A binder to this peptidyl-prolyl cis-trans isomerase has to satisfy two kinds of chemistry at once. The site combines a cluster of aromatic and aliphatic side chains with a surface of amides, charges and backbone groups that need hydrogen-bond partners when water is displaced.

The target sequence is: MTQAKVGDTVRVHYTGKLVDGTIFDSSSNRDPLEFAIGSGGIIPGFEQAVIGMNPGDSKTTHIPADQAYGPHRQEMVLVVEREQIPPDIDLQVGQQLQLRQENGYALPVIVTEVEEAQVTLDANHPLAGEDLIFDIQLVEIA

The starting binder is a nanobody (VHH): QVQLVETGGGLVQPGGSLRLSCTASGFFFSINVMTWYRQAPGKQRELVAVISPGDGSTNYTDSVRGRFTISRDNTKNMVYLQMNSLKPEDTAVYYCNVYYYDSWGQGTQVTVSS

Structure prediction before any mutation:
């Protein structure tokens, strides 16, 4: 049987977990994920884990943050004056906001702290800084 | 390859409705923020609507709030934009986008004219 390699289009089932066991994503109720290995849409550690698998294989892999979504970057944490936020917005920790950048594109941020004069907004990818654990099943090589 | 394919555009009278669809592939769809943008001739792309992963919370630019609805189907890797009460100013090419990848499709043309 042919092993999965760079350039192959593969179909996989997976379950993604944080180190504490929290599931953040799973394909169990969906069609398998389809992607071309090396195409840039899938985190490097996941692609590396799939390379060399045969159809029908399963594995569990630990992916360090630098092979996943990268480190949490403090420079992407913004502290803004509360008066710069429209007063009709009811700010709560965990709320997602969209900041409009000068180029016209949205920057998604999460409110991480609300103080009397200031609000802290985090523009990191939600999984930045996290080691990830994936259970992977290679379904087929297309 | 991250691929985003927009469909559902067309010519419609003012006050009409269209539903746009975006098929996404090549990335972990269900954990990503998905966004619709639009670009009218001679203008910059502008934000239209955003839908978060997880709780599915949504946000809209002021000019479409109350008229447009973004939604997603994580089982089909689809994002939708229901556009009601269309106005000539909504005429544009509409693009779906996934924030953390700088990847765009060809878009779908929406034309609102009498």
């Amino acid at each position: 049987m042919t092993q999965a390699k760079v350039g192959d289009t593969v179909r996989v089932h997976y379950t993604g977990k944080l180190v504490d066991g929290t599931i953040f994503d799973s394909s169990s109720n969906r069609d398998p994920l389809e992607f071309a290995i090396g195409s840039g849409g899938i985190i490097p550690g996941f692609e590396q884990a799939v390379i060399g698998m045969n159809p029908g294989d399963s594995k569990t892999t630990h992916i360090p943050a630098d092979q996943a979504y990268g480190p949490h970057r403090q420079e992407m944490v913004l502290v803004v004056e509360r008066e710069q936020i429209p007063p009709d917005i009811d700010l709560q920790v965990g709320q997602q906001l969209q900041l409009r950048q000068e180029n016209g594109y949205a920057l998604p941020v999460i409110v991480t702290e609300v103080e009397e004069a200031q609000v802290t907004l985090d523009a990191n990818h939600p999984l930045a800084g996290e080691d990830l654990i994936f259970d992977i099943q290679l379904v087929e090589i297309a | 390859q991250v691929q985003l394919v927009e469909t559902g555009g067309g010519l419609v009278q003012p006050g009409g409705s269209l539903r746009l669809s975006c098929t996404a592939s090549g990335f972990f769809f269900s954990i990503n923020v998905m966004t619709w943008y639009r670009q009218a001739p001679g203008k910059q792309r502008e934000l239209v609507a955003v839908i978060s992963p997880g709780d599915g919370s949504t946000n809209y630019t002021d000019s479409v709030r109350g008229r447009f609805t973004i939604s997603r189907d994580n089982t089909k890797n689809m994002v939708y934009l229901q556009m009601n009460s269309l106005k000539p100013e909504d005429t544009a090419v509409y693009y779906c986008n996934v924030y953390y990848y700088d990847s765009w499709g060809q878009g779908t043309q929406v034309t609102v004219s009498s």

All structures and outcomes here are computed by structure prediction, and none is measured. Residues are numbered sequentially along each chain, without an antibody numbering scheme. Each variant makes one replacement in the parent, the best nanobody so far.

What happens on changing serine 52 to asparagine? In CDR2, Ser52 hydrogen-bonds to target Gln96. The replacement is predicted to improve binding, and this variant becomes the parent. Asn52 rests against Gln96 and hydrogen-bonds to target Gln98. The binder's Asp55 and Pro53 backbone gain hydrogen bonds to Gln96, and its Leu47 meets target Arg100. The longer amide probably helps the loop engage both glutamines.

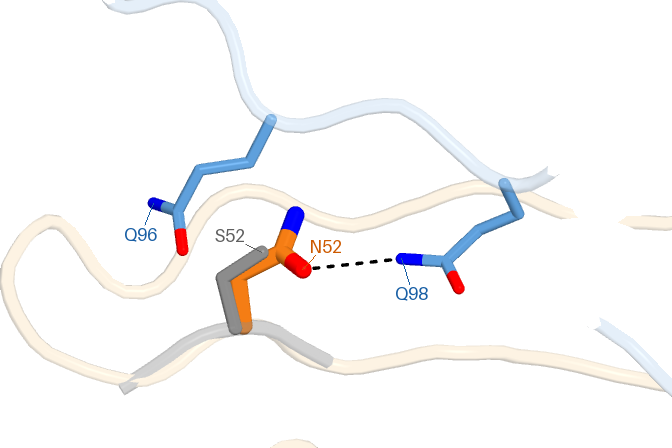
Serine 52 (gray) to asparagine (orange), with target Gln96 and Gln98 in blue. Here and below, any dashes link polar atoms that lie close in one sampled model; a bond that most other predictions lack is treated as absent in the text.

How does isoleucine 31 to methionine fare? This CDR1 residue lies against target Phe24 and Asp25. Predicted affinity decreases, so Ile31 stays. Methionine keeps both contacts and adds target Tyr69, but ordering its flexible chain may cost more than the extra contact returns.

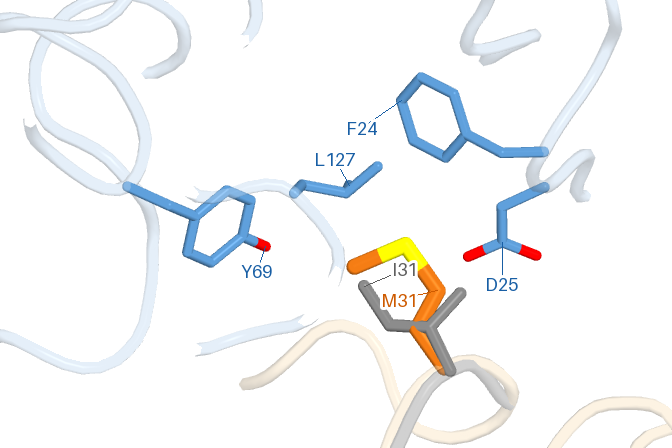
Isoleucine 31 to methionine, near target Phe24, Asp25 and Tyr69.

What about valine 50 to glutamine? Val50, in CDR2, touches target Gln98. The replacement is predicted to impair binding severely and is dropped. Gln50 still touches Gln98, as binder Asn59 now does, but Asn52 loses its hydrogen bond there. Binder Val33 and Leu47 also part from target Pro108 and Arg100, respectively. A long polar side chain may disturb its neighbors' fit.

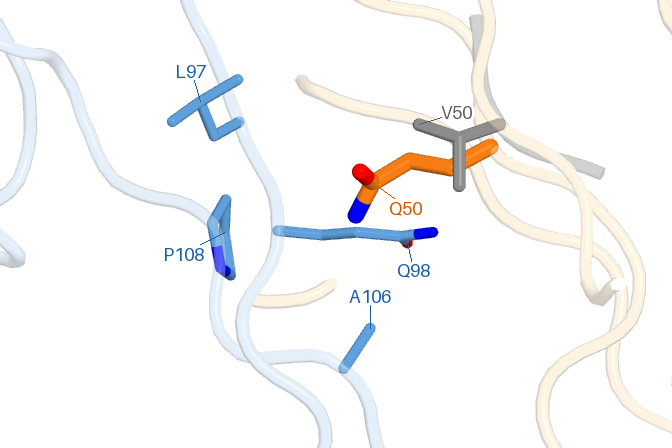
Valine 50 to glutamine, near target Gln98, Ala106 and Pro108.

What follows from changing glycine 26 to threonine? In CDR1, Gly26 only grazes target Glu34, Phe35, Gly41 and Ile42. Predicted affinity decreases sharply, and glycine is kept. The variant cannot be placed reliably on the target. Perhaps the loop lacks room for a side chain, or needs backbone angles that favor glycine.

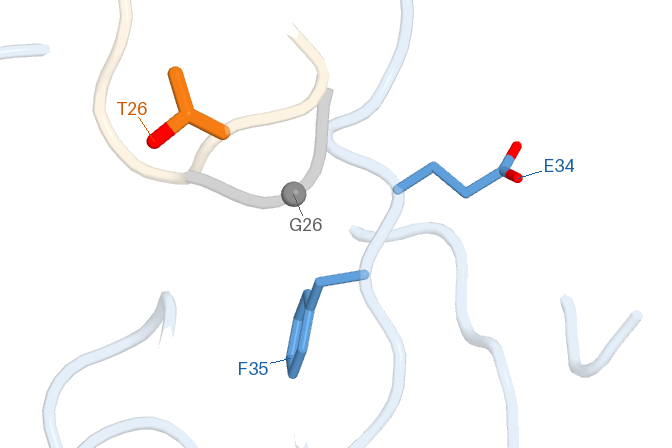
Glycine 26 to threonine, laid onto the parent's pose beside target Glu34 and Phe35.

Does valine 50 to alanine make a difference? Valine's partner is target Gln98. Predicted affinity is essentially unchanged, and the parent keeps Val50. Alanine still reaches Gln98, joined by binder Asn59, while Leu47 leaves target Arg100. The position seems to accept a smaller nonpolar group much more readily than a longer polar one.

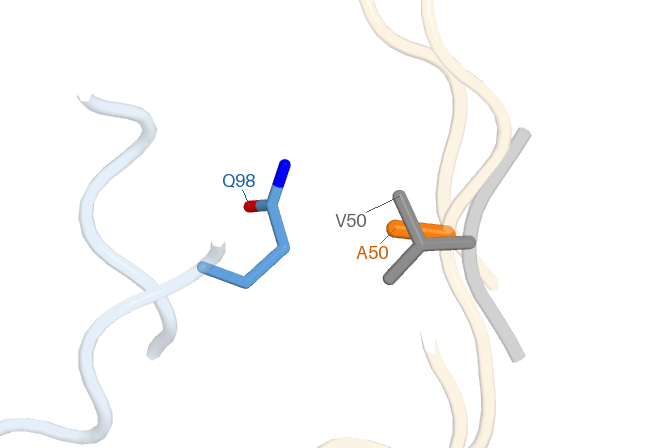
Valine 50 to alanine, beside target Gln98.

What is the effect of tyrosine 101 to histidine? In CDR3, Tyr101 lies against target Gly41 and hydrogen-bonds to its backbone. The replacement is predicted to boost binding, so His101 joins Asn52 in the parent. Histidine keeps the contact without the hydrogen bond, and binder Tyr100 now reaches target Pro108. The smaller ring may let its neighbor settle more closely.

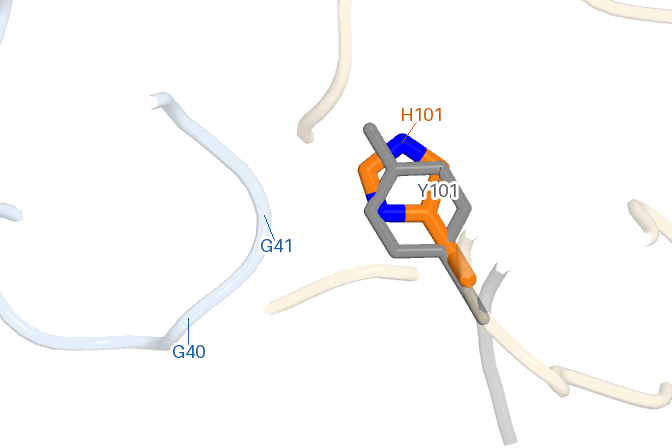
Tyrosine 101 to histidine, beside target Gly40 and Gly41.

What does reverting asparagine 52 to serine do in this parent? Asn52 touches target Gln96 and hydrogen-bonds to Gln98. The reversal is predicted to diminish binding greatly, so asparagine remains. Serine scarcely reaches either glutamine, and the contacts that binder Leu47, Pro53 and Asp55 gained with asparagine vanish. This suggests that Asn52 organizes a network extending beyond its own contacts.

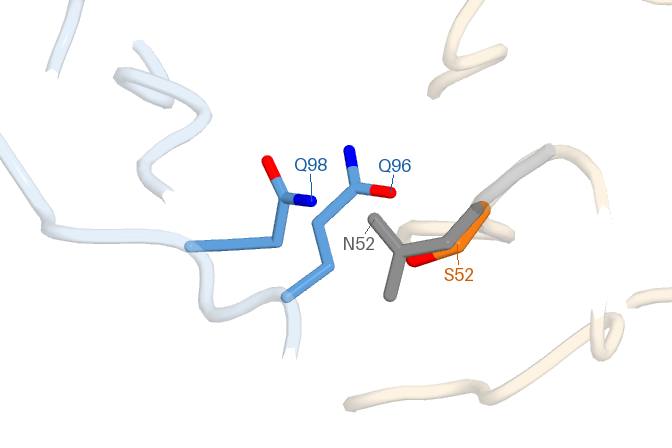
Asparagine 52 to serine, with target Gln96 and Gln98.

How does isoleucine 31 to serine compare with the parent? Here Ile31 rests on target Asp25. Predicted affinity decreases steeply, and the variant is set aside. Ser31 hydrogen-bonds to Asp25 through both side chain and backbone, and binder Asn77 bonds to target Arg30. However, Pro53 and Asp55 lose target Gln96, and Leu47 loses target Arg100. The new bonds may shift the nanobody at the expense of CDR2.

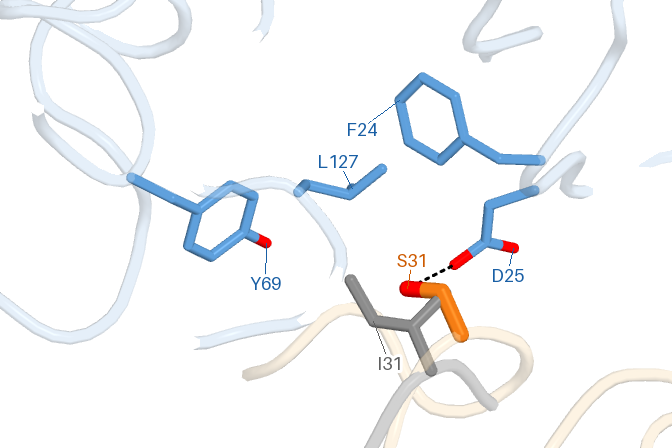
Isoleucine 31 to serine, near target Phe24, Asp25 and Tyr69.

And tyrosine 100 to histidine? This CDR3 ring lies against target Pro108, His125 and Pro126. The replacement is predicted to impair binding strongly, and Tyr100 stays. Histidine merely brushes His125, while binder His101 loses target Gly41, and Pro53 and Asp55 lose target Gln96. A backbone hydrogen bond does form between binder Gly26 and target Glu34, but the larger ring seems necessary to span its patch.

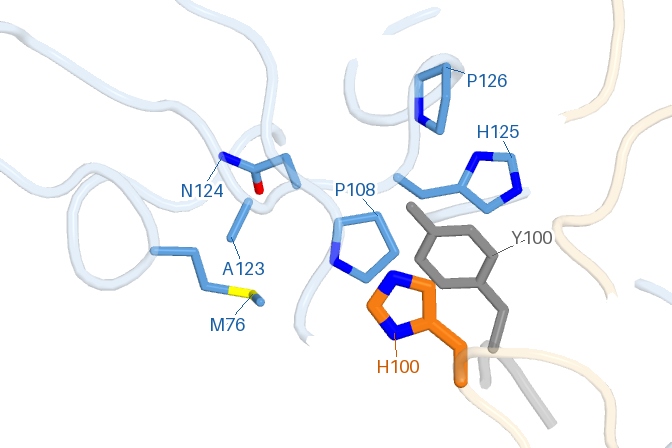
Tyrosine 100 to histidine, near target Pro108, His125 and Pro126.

What comes of asparagine 52 to valine? The parent's amide engages target Gln96 and Gln98. A large decrease in predicted affinity leaves Asn52 in place. No dependable arrangement of the complex emerges. Valine cannot hydrogen-bond through its side chain and serine is short, so the position probably needs both polarity and reach.

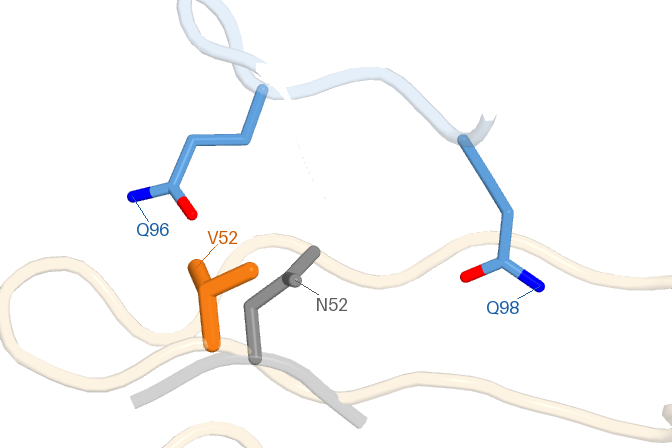
Asparagine 52 to valine, with target Gln96 and Gln98.

How does the design respond to tyrosine 99 to serine? Tyr99, in CDR3, covers target Leu107 and Pro108. The replacement is predicted to diminish binding and is not kept. Serine touches only Pro108, probably leaving some hydrophobic surface uncovered.

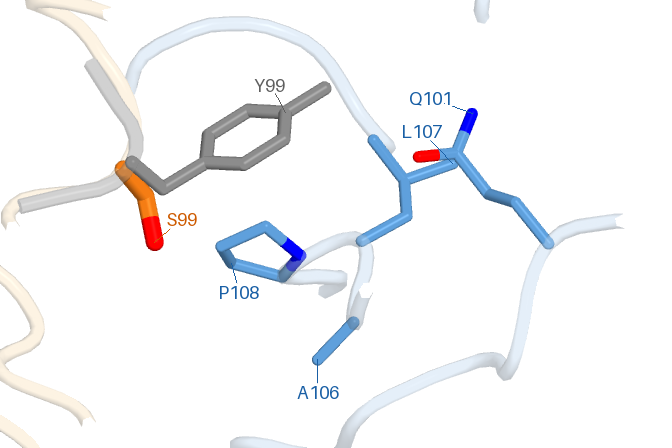
Tyrosine 99 to serine, near target Leu107 and Pro108.

What about phenylalanine 28 to isoleucine? From CDR1, Phe28 sits among target Tyr14, Leu33, Ile42, Phe46 and Phe134. Predicted affinity decreases greatly, so the parent stands. The variant's position on the target is uncertain. Although isoleucine is hydrophobic, its shorter, branched shape probably cannot fill this largely aromatic pocket as a flat ring does.

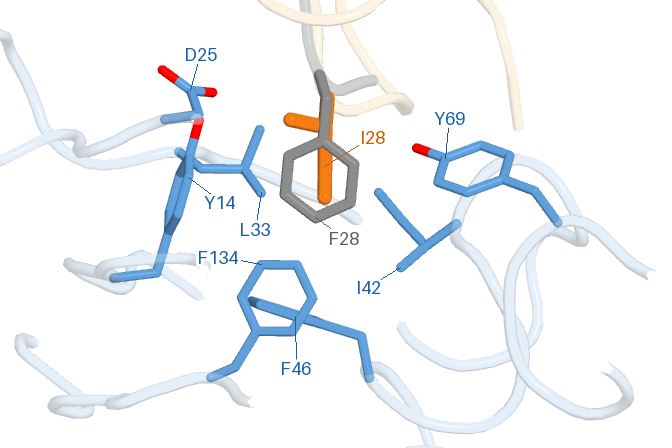
Phenylalanine 28 to isoleucine, among target Tyr14, Leu33, Ile42, Phe46 and Phe134.

Does phenylalanine 27 to tyrosine matter? This CDR1 residue makes only glancing contact with target Leu33, Gly41 and Ile42. The added hydroxyl is predicted to impair binding severely, and Phe27 is retained. The modelled complex is unreliable, and the parent's faint contacts do not explain so large an effect.

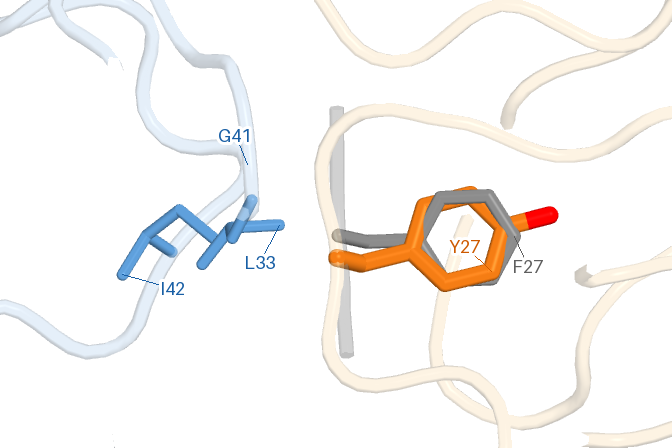
Phenylalanine 27 to tyrosine, near target Leu33, Gly41 and Ile42.

What happens with tyrosine 99 to phenylalanine? The tyrosine contacts target Leu107 and Pro108. Predicted affinity stays about level, and the parent keeps Tyr99. Phenylalanine preserves both contacts. Taken with the serine variant, this suggests that the ring does the work and the hydroxyl is dispensable.

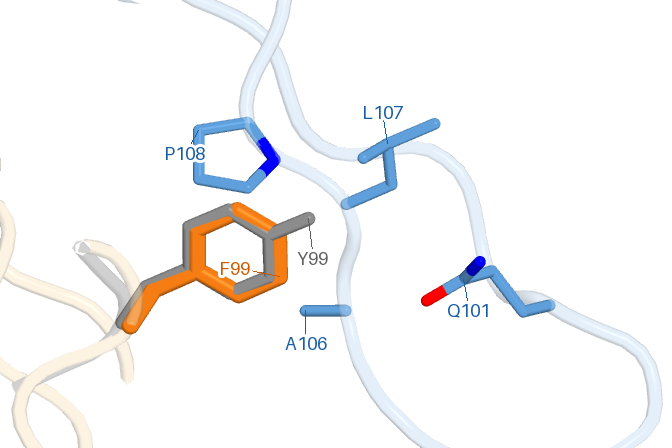
Tyrosine 99 to phenylalanine, near target Leu107 and Pro108.

How does aspartate 55 to threonine turn out? In CDR2, Asp55 hydrogen-bonds to target Gln96. The replacement is predicted to diminish binding, so aspartate stays. Threonine also bonds to Gln96, leaving the difference unexplained by contacts alone. A charged carboxylate may be the stronger acceptor.

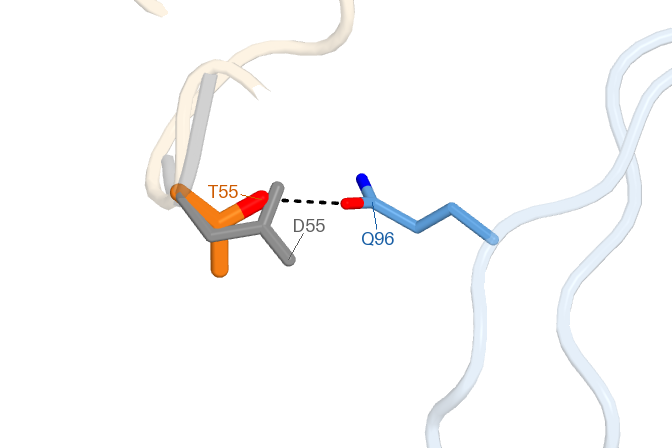
Aspartate 55 to threonine, beside target Gln96.

What does glycine 26 to serine do? Gly26 lightly skims target Glu34, Phe35, Gly41 and Ile42. Predicted affinity decreases sharply, and the variant is discarded. As with threonine, no trustworthy placement results. Even a small side chain may crowd this spot or restrict the loop's backbone.

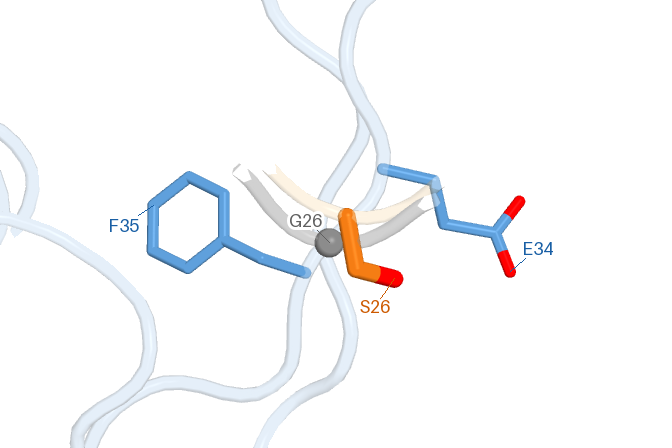
Glycine 26 to serine, beside target Glu34 and Phe35.

What is the result of serine 57 to proline? Ser57, in CDR2, has only marginal contact with target Gln96. The replacement is predicted to impair binding and is left out. Proline makes no consistent target contact, and binder Pro53 and Asp55 lose their hydrogen bonds to Gln96. Its rigid ring probably reshapes the loop.

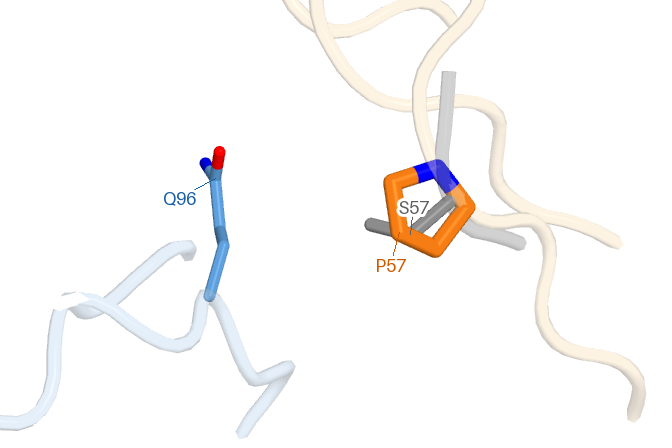
Serine 57 to proline, near target Gln96.

The best design overall carries serine 52 to asparagine and tyrosine 101 to histidine, which together are predicted to improve binding greatly over the start. Its interface is modelled with confidence.

Its sequence is: QVQLVETGGGLVQPGGSLRLSCTASGFFFSINVMTWYRQAPGKQRELVAVINPGDGSTNYTDSVRGRFTISRDNTKNMVYLQMNSLKPEDTAVYYCNVYYHDSWGQGTQVTVSS

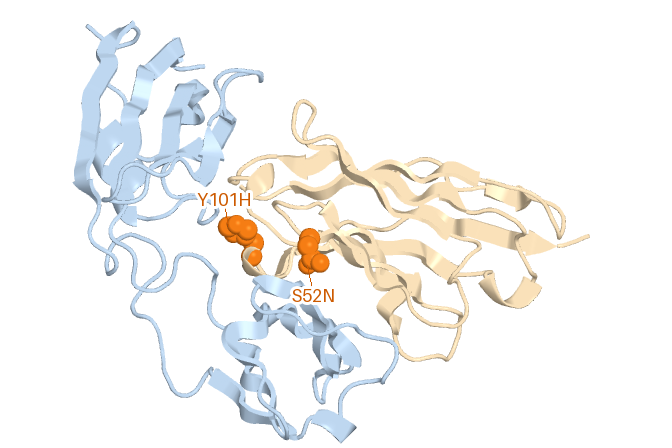
The final complex, with the target pale blue, the binder pale orange and the replaced side chains as orange spheres.

Against this target, the predictions favor aromatic rings on the hydrophobic surfaces: binder Phe28 in the pocket, Tyr100 across target Pro108, His125 and Pro126, and tyrosine or phenylalanine at position 99. Facing target Gln96 and Gln98, they favor a polar network built on binder Asn52 and Asp55, with a small nonpolar residue at 50. Elsewhere in the binder, they prefer histidine at 101, isoleucine at 31 and phenylalanine at 27. They weigh against shrinking the rings at 28, 99 and 100, adding a side chain at Gly26, putting proline at 57, or gaining local hydrogen bonds at the cost of the CDR2 network.